The target is Protein GrpE from Bacteroidales.

Target sequence: MESNENVKVEEEVKDTPLTEETNNEVNNPESAAEEQTEEKVLTEEEKLQAELAAAKAEIDELKNQMLYKQAEFENFRKRTLKEKAELIDTAGGRVLKNFLPVMDDMERAMANMEKAEDVAAVKEGVALIIDKFVKALASEGVAKMDVVGKDFDADLHEAVAMVPGMGEDNKNKVIDCVQTGYMIKDKVLRHAKVAVGQ

Starting binder sequence: DDDDDDDDDEIRREIKERFRDILRLFRKAIDDLRDLIKLVEKIIDDDDDDDDDDKKNLRKVLEDLKSAERKLEKLSKAVEEELDDD

Folding the sequences together gives this model.
Amino acid sequence: MESNENVKVEEEVKDTPLTEETNNEVNNPESAAEEQTEEKVLTEEEKLQAELAAAKAEIDELKNQMLYKQAEFENFRKRTLKEKAELIDTAGGRVLKNFLPVMDDMERAMANMEKAEDVAAVKEGVALIIDKFVKALASEGVAKMDVVGKDFDADLHEAVAMVPGMGEDNKNKVIDCVQTGYMIKDKVLRHAKVAVGQ
Amino acid sequence: DDDDDDDDDEIRREIKERFRDILRLFRKAIDDLRDLIKLVEKIIDDDDDDDDDDKKNLRKVLEDLKSAERKLEKLSKAVEEELDDD
Repeated sequence: MESNENVKVEEEVKDTPLTEETNNEVNNPESAAEEQTEEKVLTEEEKLQAELAAAKAEIDELKNQMLYKQAEFENFRKRTLKEKAELIDTAGGRVLKNFLPVMDDMERAMANMEKAEDVAAVKEGVALIIDKFVKALASEGVAKMDVVGKDFDADLHEAVAMVPGMGEDNKNKVIDCVQTGYMIKDKVLRHAKVAVGQ
Repeated sequence: DDDDDDDDDEIRREIKERFRDILRLFRKAIDDLRDLIKLVEKIIDDDDDDDDDDKKNLRKVLEDLKSAERKLEKLSKAVEEELDDD
């Protein structure tokens, strides 16, 4: 980024205190020949110093190129690892999403049993199975959304009904959850179907 | 030309392990559902009053439990087929 100020401080040897006149024309055959000879014939030390400076500049440029390539590689590596993790999560998520209708059937069964007063053993059995399924889903990173009373959020929720007459403080809030939404880690596995206050 | 297929094999192993864990869960769930279905069927058969609202509700519960079992059996079979693919 700030590599353009690596100034080569190798100044040429100033044994030519000479004036700038020599740049414009050849004034004197003898003097021009000597000047030309001296200007063209650098000492071996001066040539080696110039070659060293050029080599150092090339090394610095290659180092900068290498640092840039290294950063590109690390960014690519991080992106690739993230994509692999998402592929694994997506594969499991599709199977778990197809399991959610089983949860829906079990929850509907529980709702129907709460209307039947004399079946406590069946109610306990269904509740136990639901608890086992919730825990199994949690072990795979799947959790129910908490939606009732929250603001409607189209990224998480799907509005299937609008309910008027719930008061000003319930406008655009989730009044009821018709179908449970689920998250897998920090992603939406299934949107919640909700009734929203009007 | 790309000879880094070790990473792809590792991903496939991880996906298969997740599928095996899910399959174990589904098989246990099927067993539990079948036991519950039998309980509900026995309660319905022992009830003499056919017009009882509780019996009508239990028949709906039974339908839902059987639906859950069928969906789970179908899903378990699909997962088993994925595990058998090389």

All structures and effects described here are computed predictions, and none has been confirmed by experiment.

## Trial 1: Asp32 to Glu

Asp32 to Glu in the binder's first helix is expected to leave affinity for the target essentially intact. The aspartate rests against target Ile129 and forms a salt bridge with target Lys132. Glutamate keeps both contacts and also lies along the lysine. Either acid seems able to reach its partner, so the starting sequence remains the working design.

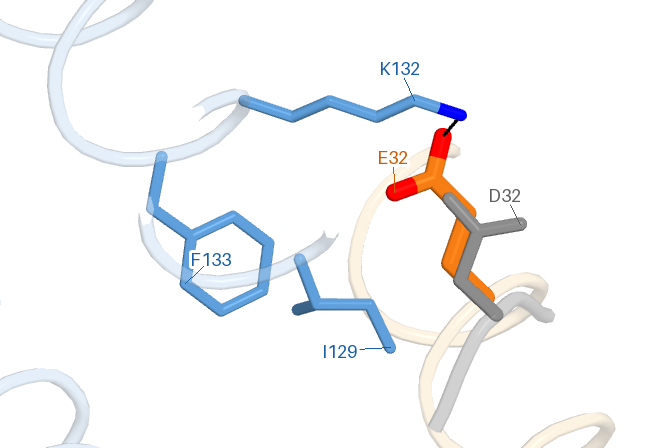
Asp32 to Glu beside target Ile129, Lys132 and Phe133, with the old side chain in gray, the new one in orange and target residues in blue. Dashes in these pictures mark polar contacts in a single prediction; the text follows the consensus of the predictions, so the two can differ.

## Trial 2: Arg18 to Glu

After Arg18 to Glu, also in the first helix, the predicted affinity is about the same. The arginine forms a salt bridge with target Glu140, and the mutation replaces that attraction with two negative charges close together. The contacts do not explain why this costs so little, though water may screen the charges. Arg18 stays.

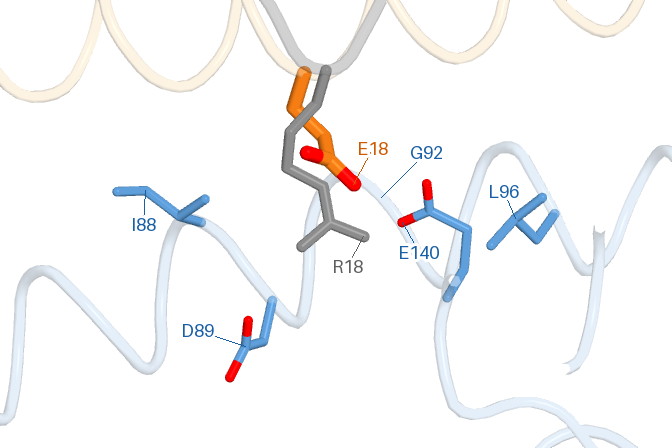
Arg18 to Glu, with target Ile88, Asp89, Gly92, Leu96 and Glu140.

## Trial 3: Ala68 to Lys

Predicted binding with Ala68 to Lys worsens sharply. This alanine, in the binder's second helix, sits against target Asp105, and the two share a hydrogen bond involving the backbone. A lysine might look like a good partner for that acid, but the variant cannot be placed on the target with confidence. The likely problem is too little room for a long side chain, and the mutation is dropped.

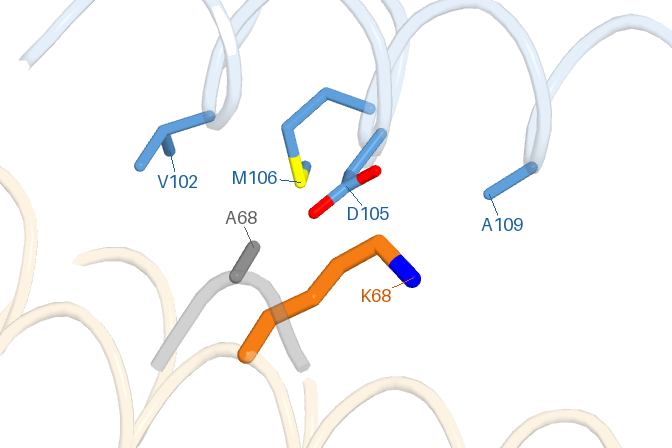
Ala68 to Lys, with target Val102, Asp105, Met106 and Ala109.

## Trial 4: Ala68 to Ile

With Ala68 to Ile, the binder's predicted affinity falls, though less steeply than with lysine. Again, no reliable bound arrangement emerges to replace alanine's close fit against target Asp105. Isoleucine is uncharged, so the two results together point to bulk as the shared problem. The working design keeps its alanine.

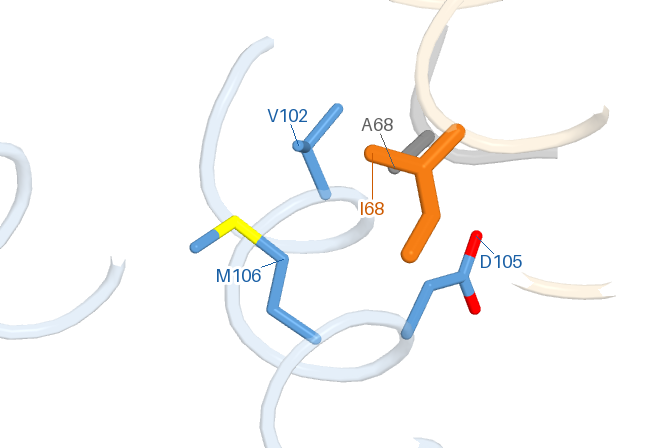
Ala68 to Ile, with target Val102, Asp105 and Met106.

## Trial 5: Lys74 to Ala

The Lys74 to Ala variant and the working design are predicted to bind about equally. Although this position is in the second helix, neither lysine nor alanine makes a lasting contact with the target. Trimming the side chain therefore takes nothing obvious from the interface, and the mutation is not carried forward.

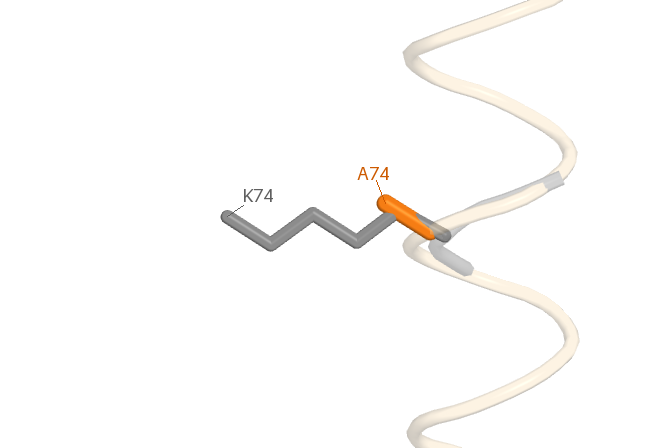
Lys74 to Ala, with no target residue near enough to be drawn.

## Trial 6: Phe19 to Asn

Phe19 to Asn in the first helix is expected to make little difference to affinity. The phenylalanine ring leans on target Val95, whereas the smaller, polar asparagine finds no consistent partner. Elsewhere, binder Glu82 gains a salt bridge with target Arg94, and binder Leu25 loses touch with target Phe99. The ring's contact may be minor, or the shifts may offset one another. Phe19 is retained.

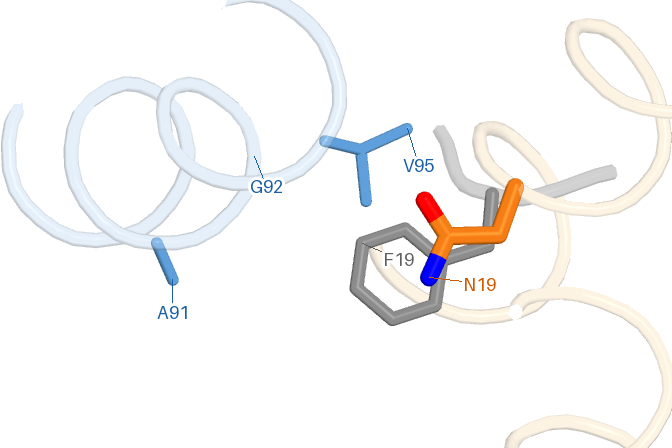
Phe19 to Asn, with target Ala91, Gly92 and Val95.

## Trial 7: Leu58 to Asn

After Leu58 to Asn in the second helix, the computed affinity is roughly unchanged. Leucine makes a nonpolar contact with Val119 in a target loop, while asparagine only grazes that residue and target Val122. Giving up the contact at so little cost suggests that this spot contributes modestly. The working design stays as it is.

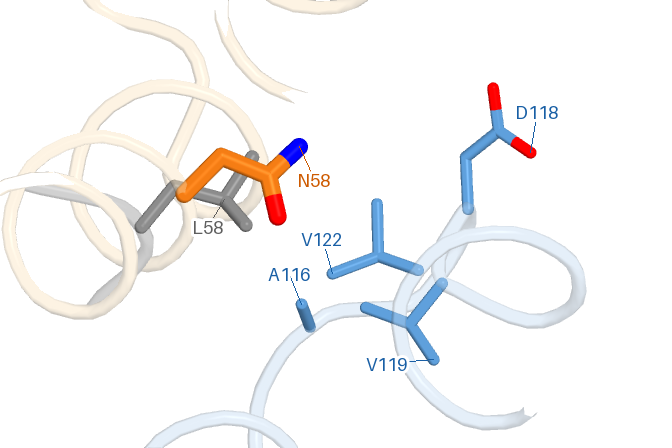
Leu58 to Asn, with target Ala116, Asp118, Val119 and Val122.

## Trial 8: Asp54 to His

Predicted binding with Asp54 to His holds steady. This second-helix aspartate faces the same target loop, touching Ala116 and sitting close to the similarly charged Asp118. Histidine removes that repulsion, lies against Asp118 and hydrogen-bonds to it, but no longer touches Ala116. The chemistry looks more favorable, yet it brings no clear gain, and histidine is not adopted.

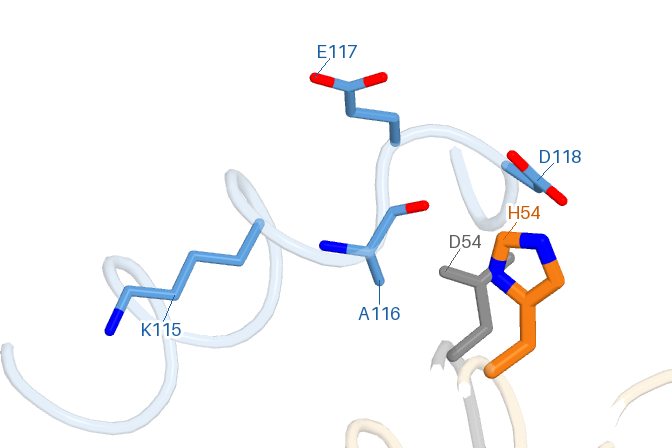
Asp54 to His, with target Lys115, Ala116, Glu117 and Asp118.

## Trial 9: Leu65 to Tyr

With Leu65 to Tyr, the modelled affinity drops a long way. The leucine, roughly one helical turn from binder Ala68, nestles against target Met106. With tyrosine there, the complex no longer has a dependable predicted arrangement. A rigid ring with a polar tip probably fits poorly in a close, nonpolar space that suits leucine, so Leu65 stays.

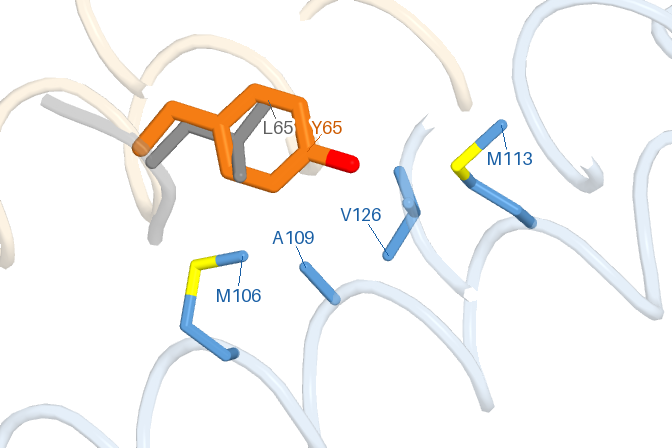
Leu65 to Tyr, with target Met106, Ala109, Met113 and Val126.

## Trial 10: Asp54 to Asn

Set against the working design, the Asp54 to Asn variant is predicted to bind more tightly. Asparagine is about the size of aspartate but neutral, and its amide can donate a hydrogen bond. It gives up the contact with target Ala116, ends the repulsion with target Asp118 and bonds to the backbone of target Glu117. Nearby, binder Asn57 now touches target Ala116. Binder Leu65 reaches target Ala109 as binder Val61 leaves it, and binder Ala68 meets target Met106.

Histidine also removed the negative charge, without a clear benefit, so charge alone is an unlikely explanation. The backbone hydrogen bond and the resettling of the second helix plausibly make the difference. This variant becomes the working design.

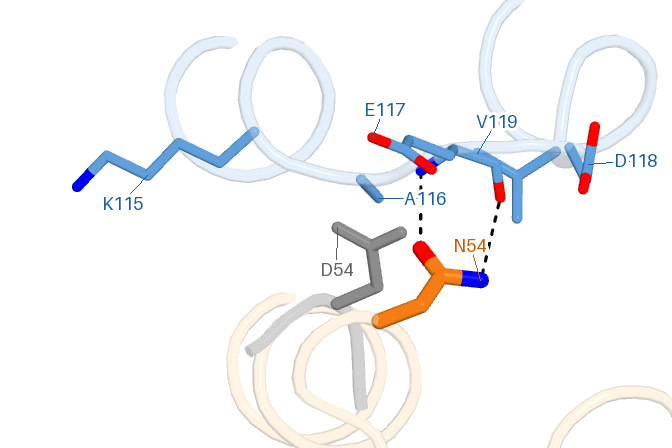
Asp54 to Asn, with target Lys115, Ala116, Glu117, Asp118 and Val119.

## Trial 11: Ile11 to Val

Ile11 to Val, early in the first helix, is expected to leave affinity about where it is. Isoleucine lies against target Lys84 in the working design. Valine keeps that contact and also touches target Ile88, while binder Ile15 loses its own contact with that residue. Either branched, nonpolar side chain appears to serve, and Ile11 is kept.

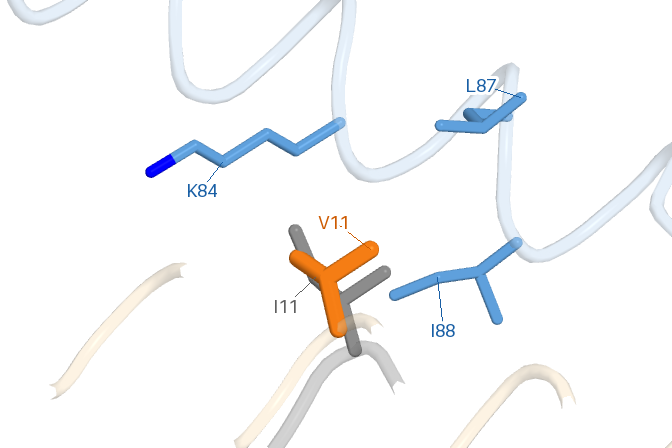
Ile11 to Val, with target Lys84, Leu87 and Ile88.

## Trial 12: Ala68 to Arg

After Ala68 to Arg, the predicted affinity is much lower. In the working design, the alanine touches target Met106 and still has its backbone hydrogen bond with target Asp105. Arginine, like lysine and isoleucine before it, leaves the binder's placement uncertain. Every larger residue tried here does worse, which suggests that binder and target approach too closely for a big side chain, even one whose charge complements Asp105. Alanine stays.

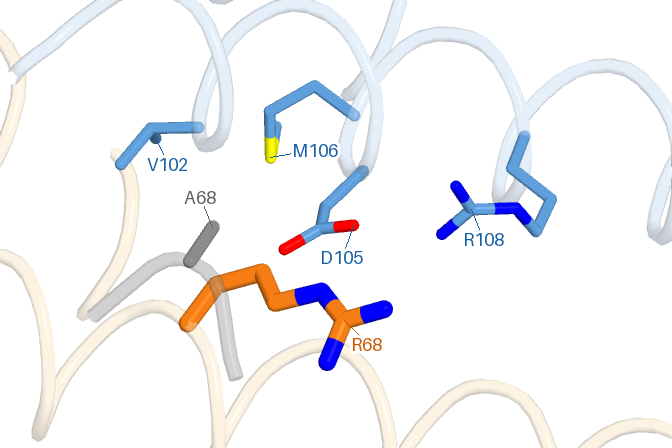
Ala68 to Arg, with target Val102, Asp105, Met106 and Arg108.

## Trial 13: Asp7 to Thr

Modelled binding with Asp7 to Thr is largely unaffected. Near the start of the first helix, the aspartate touches target Lys84 and forms a salt bridge with it. Threonine preserves the touch but has no charge to pair, and the bridge between binder Glu82 and target Arg94 also disappears. Such pairs at the ends of the interface are probably exposed to water and worth little. The mutation is set aside.

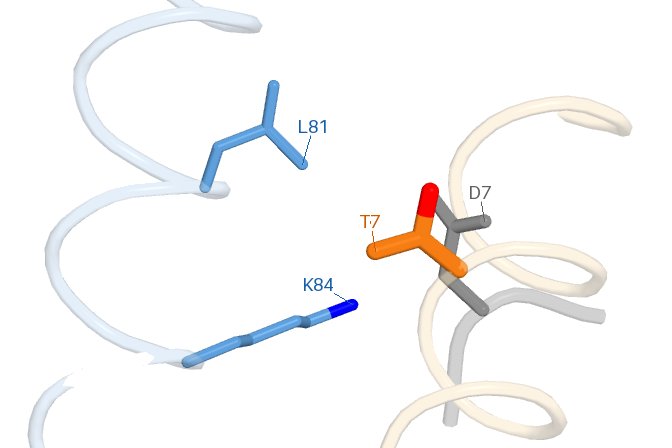
Asp7 to Thr, with target Leu81 and Lys84.

## Trial 14: Phe26 to Ile

With Phe26 to Ile in the first helix, the predicted affinity barely moves. Phenylalanine spans target Val95 and Phe99, while isoleucine reaches only Phe99. Binder Leu25 also comes into contact with Phe99, and binder Arg18 hydrogen-bonds to the backbone of target Glu140, which may make up for the smaller side chain. An aromatic ring seems optional here, but the working design keeps Phe26.

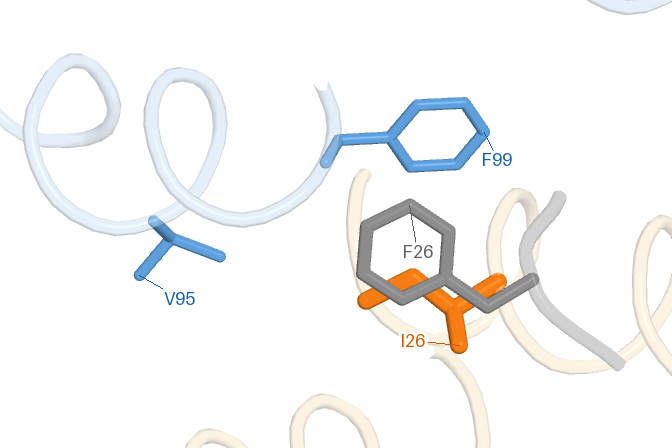
Phe26 to Ile, with target Val95 and Phe99.

## Trial 15: Ile22 to Tyr

Compared with the working design, the Ile22 to Tyr variant is predicted to bind far more tightly. This first-helix isoleucine touches only target Val95. Tyrosine extends across target Gly92, Val95, Leu96 and Glu140, and it forms a hydrogen bond with Glu140. Elsewhere, binder Leu25 meets target Phe133, binder Glu10 pairs with target Lys84, and binder Leu33 takes over from Leu36 against target Ile129. Binder Leu65 loses its contact with target Met106.

Glycine has no side chain, so Gly92 probably leaves a hollow in the target helix that a flat ring can fill. Tyrosine suits such a spot because it covers nonpolar surface while offering a hydroxyl to the neighboring acid, though this trial cannot separate the two contributions. The mutation joins Asn54 in the working design.

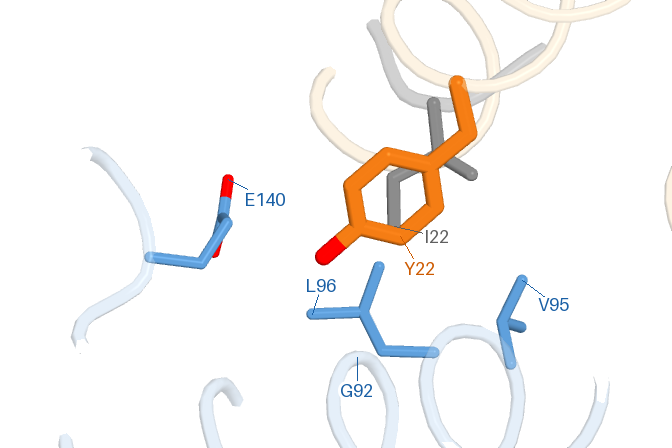
Ile22 to Tyr, with target Gly92, Val95, Leu96 and Glu140.

## Trial 16: Val61 to Thr

Val61 to Thr in the second helix is expected to lower affinity for the target. Valine sits against target Asn112 and Met113, and threonine retains only the Met113 contact. Binder Asp64 also loses its hydrogen bond to the backbone of target Ala109, and the salt bridge from binder Glu10 to target Lys84 goes, although some contacts form elsewhere. Since valine and threonine are nearly the same shape, the cost likely comes from putting a hydroxyl where a methyl group is better suited. Val61 stays.

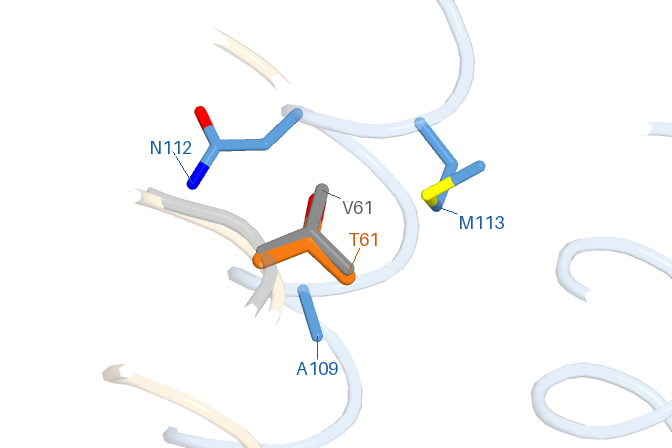
Val61 to Thr, with target Ala109, Asn112 and Met113.

## Trial 17: Asp64 to Asn

After Asp64 to Asn in the second helix, the expected affinity is much the same. Both residues rest against target Arg108 and Ala109, and both hydrogen-bond to target Asn112 and the backbone of Ala109. Removing the charge sacrifices a salt bridge with Arg108 but also relieves repulsion from target Asp105. The two effects may roughly cancel, and the mutation is not kept.

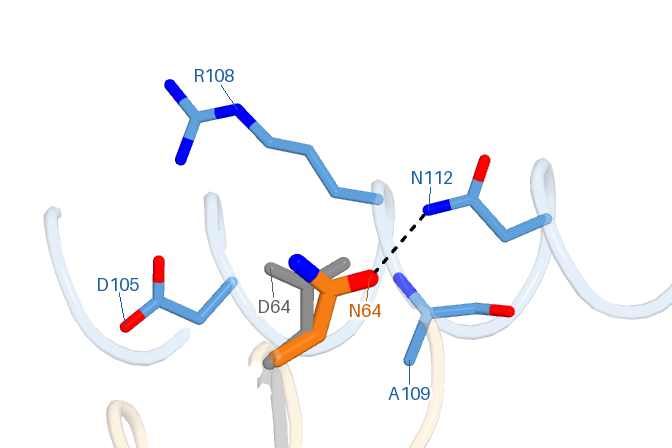
Asp64 to Asn, with target Asp105, Arg108, Ala109 and Asn112.

## The resulting design

The best design overall carries two mutations, Ile22 to Tyr and Asp54 to Asn. It is predicted to bind far better than the starting design, and its interface is modelled with confidence.

Final binder sequence: DDDDDDDDDEIRREIKERFRDYLRLFRKAIDDLRDLIKLVEKIIDDDDDDDDDNKKNLRKVLEDLKSAERKLEKLSKAVEEELDDD

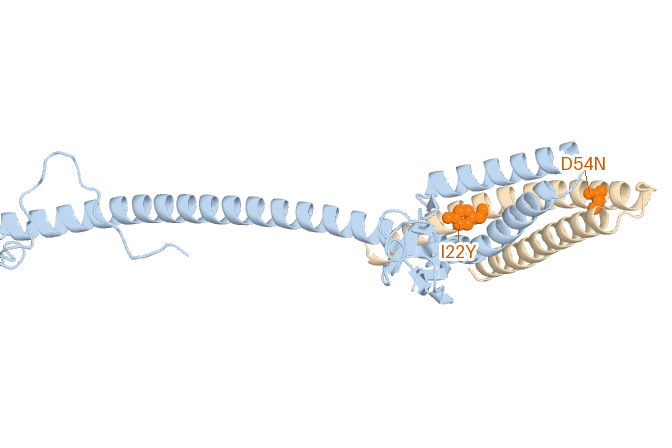
The whole final complex, with the target in pale blue, the binder in pale orange and the side chains that differ from the start as orange spheres.

## What this target wants from a binder

The predictions favor two helices that cover the target's nonpolar surface, with side chains sized to the space available. On the binder's first helix, the largest gain comes from tyrosine at position 22, lying over target Gly92, Val95 and Leu96 and hydrogen-bonding to Glu140. Binder Leu25, Phe26, Ala29, Leu33 and Leu36 continue the nonpolar face, although of these only Phe26 is varied, and isoleucine does about as well there.

On the second helix, the predictions favor a close fit along the target stretch from Asp105 to Met113. That means a tiny alanine at binder position 68, leucine in preference to tyrosine at 65, and nonpolar valine in preference to threonine at 61. At position 54, they favor asparagine, a compact, neutral residue that can hydrogen-bond to the backbone of the target loop at Glu117.

Binder positions 7, 11, 18, 19, 32, 58, 64 and 74 each tolerate the mutation tried, and no single salt bridge removed from them appears essential. What the predictions chiefly warn against is added bulk at positions 65 and 68, even with a complementary charge at 68, and a polar group at 61.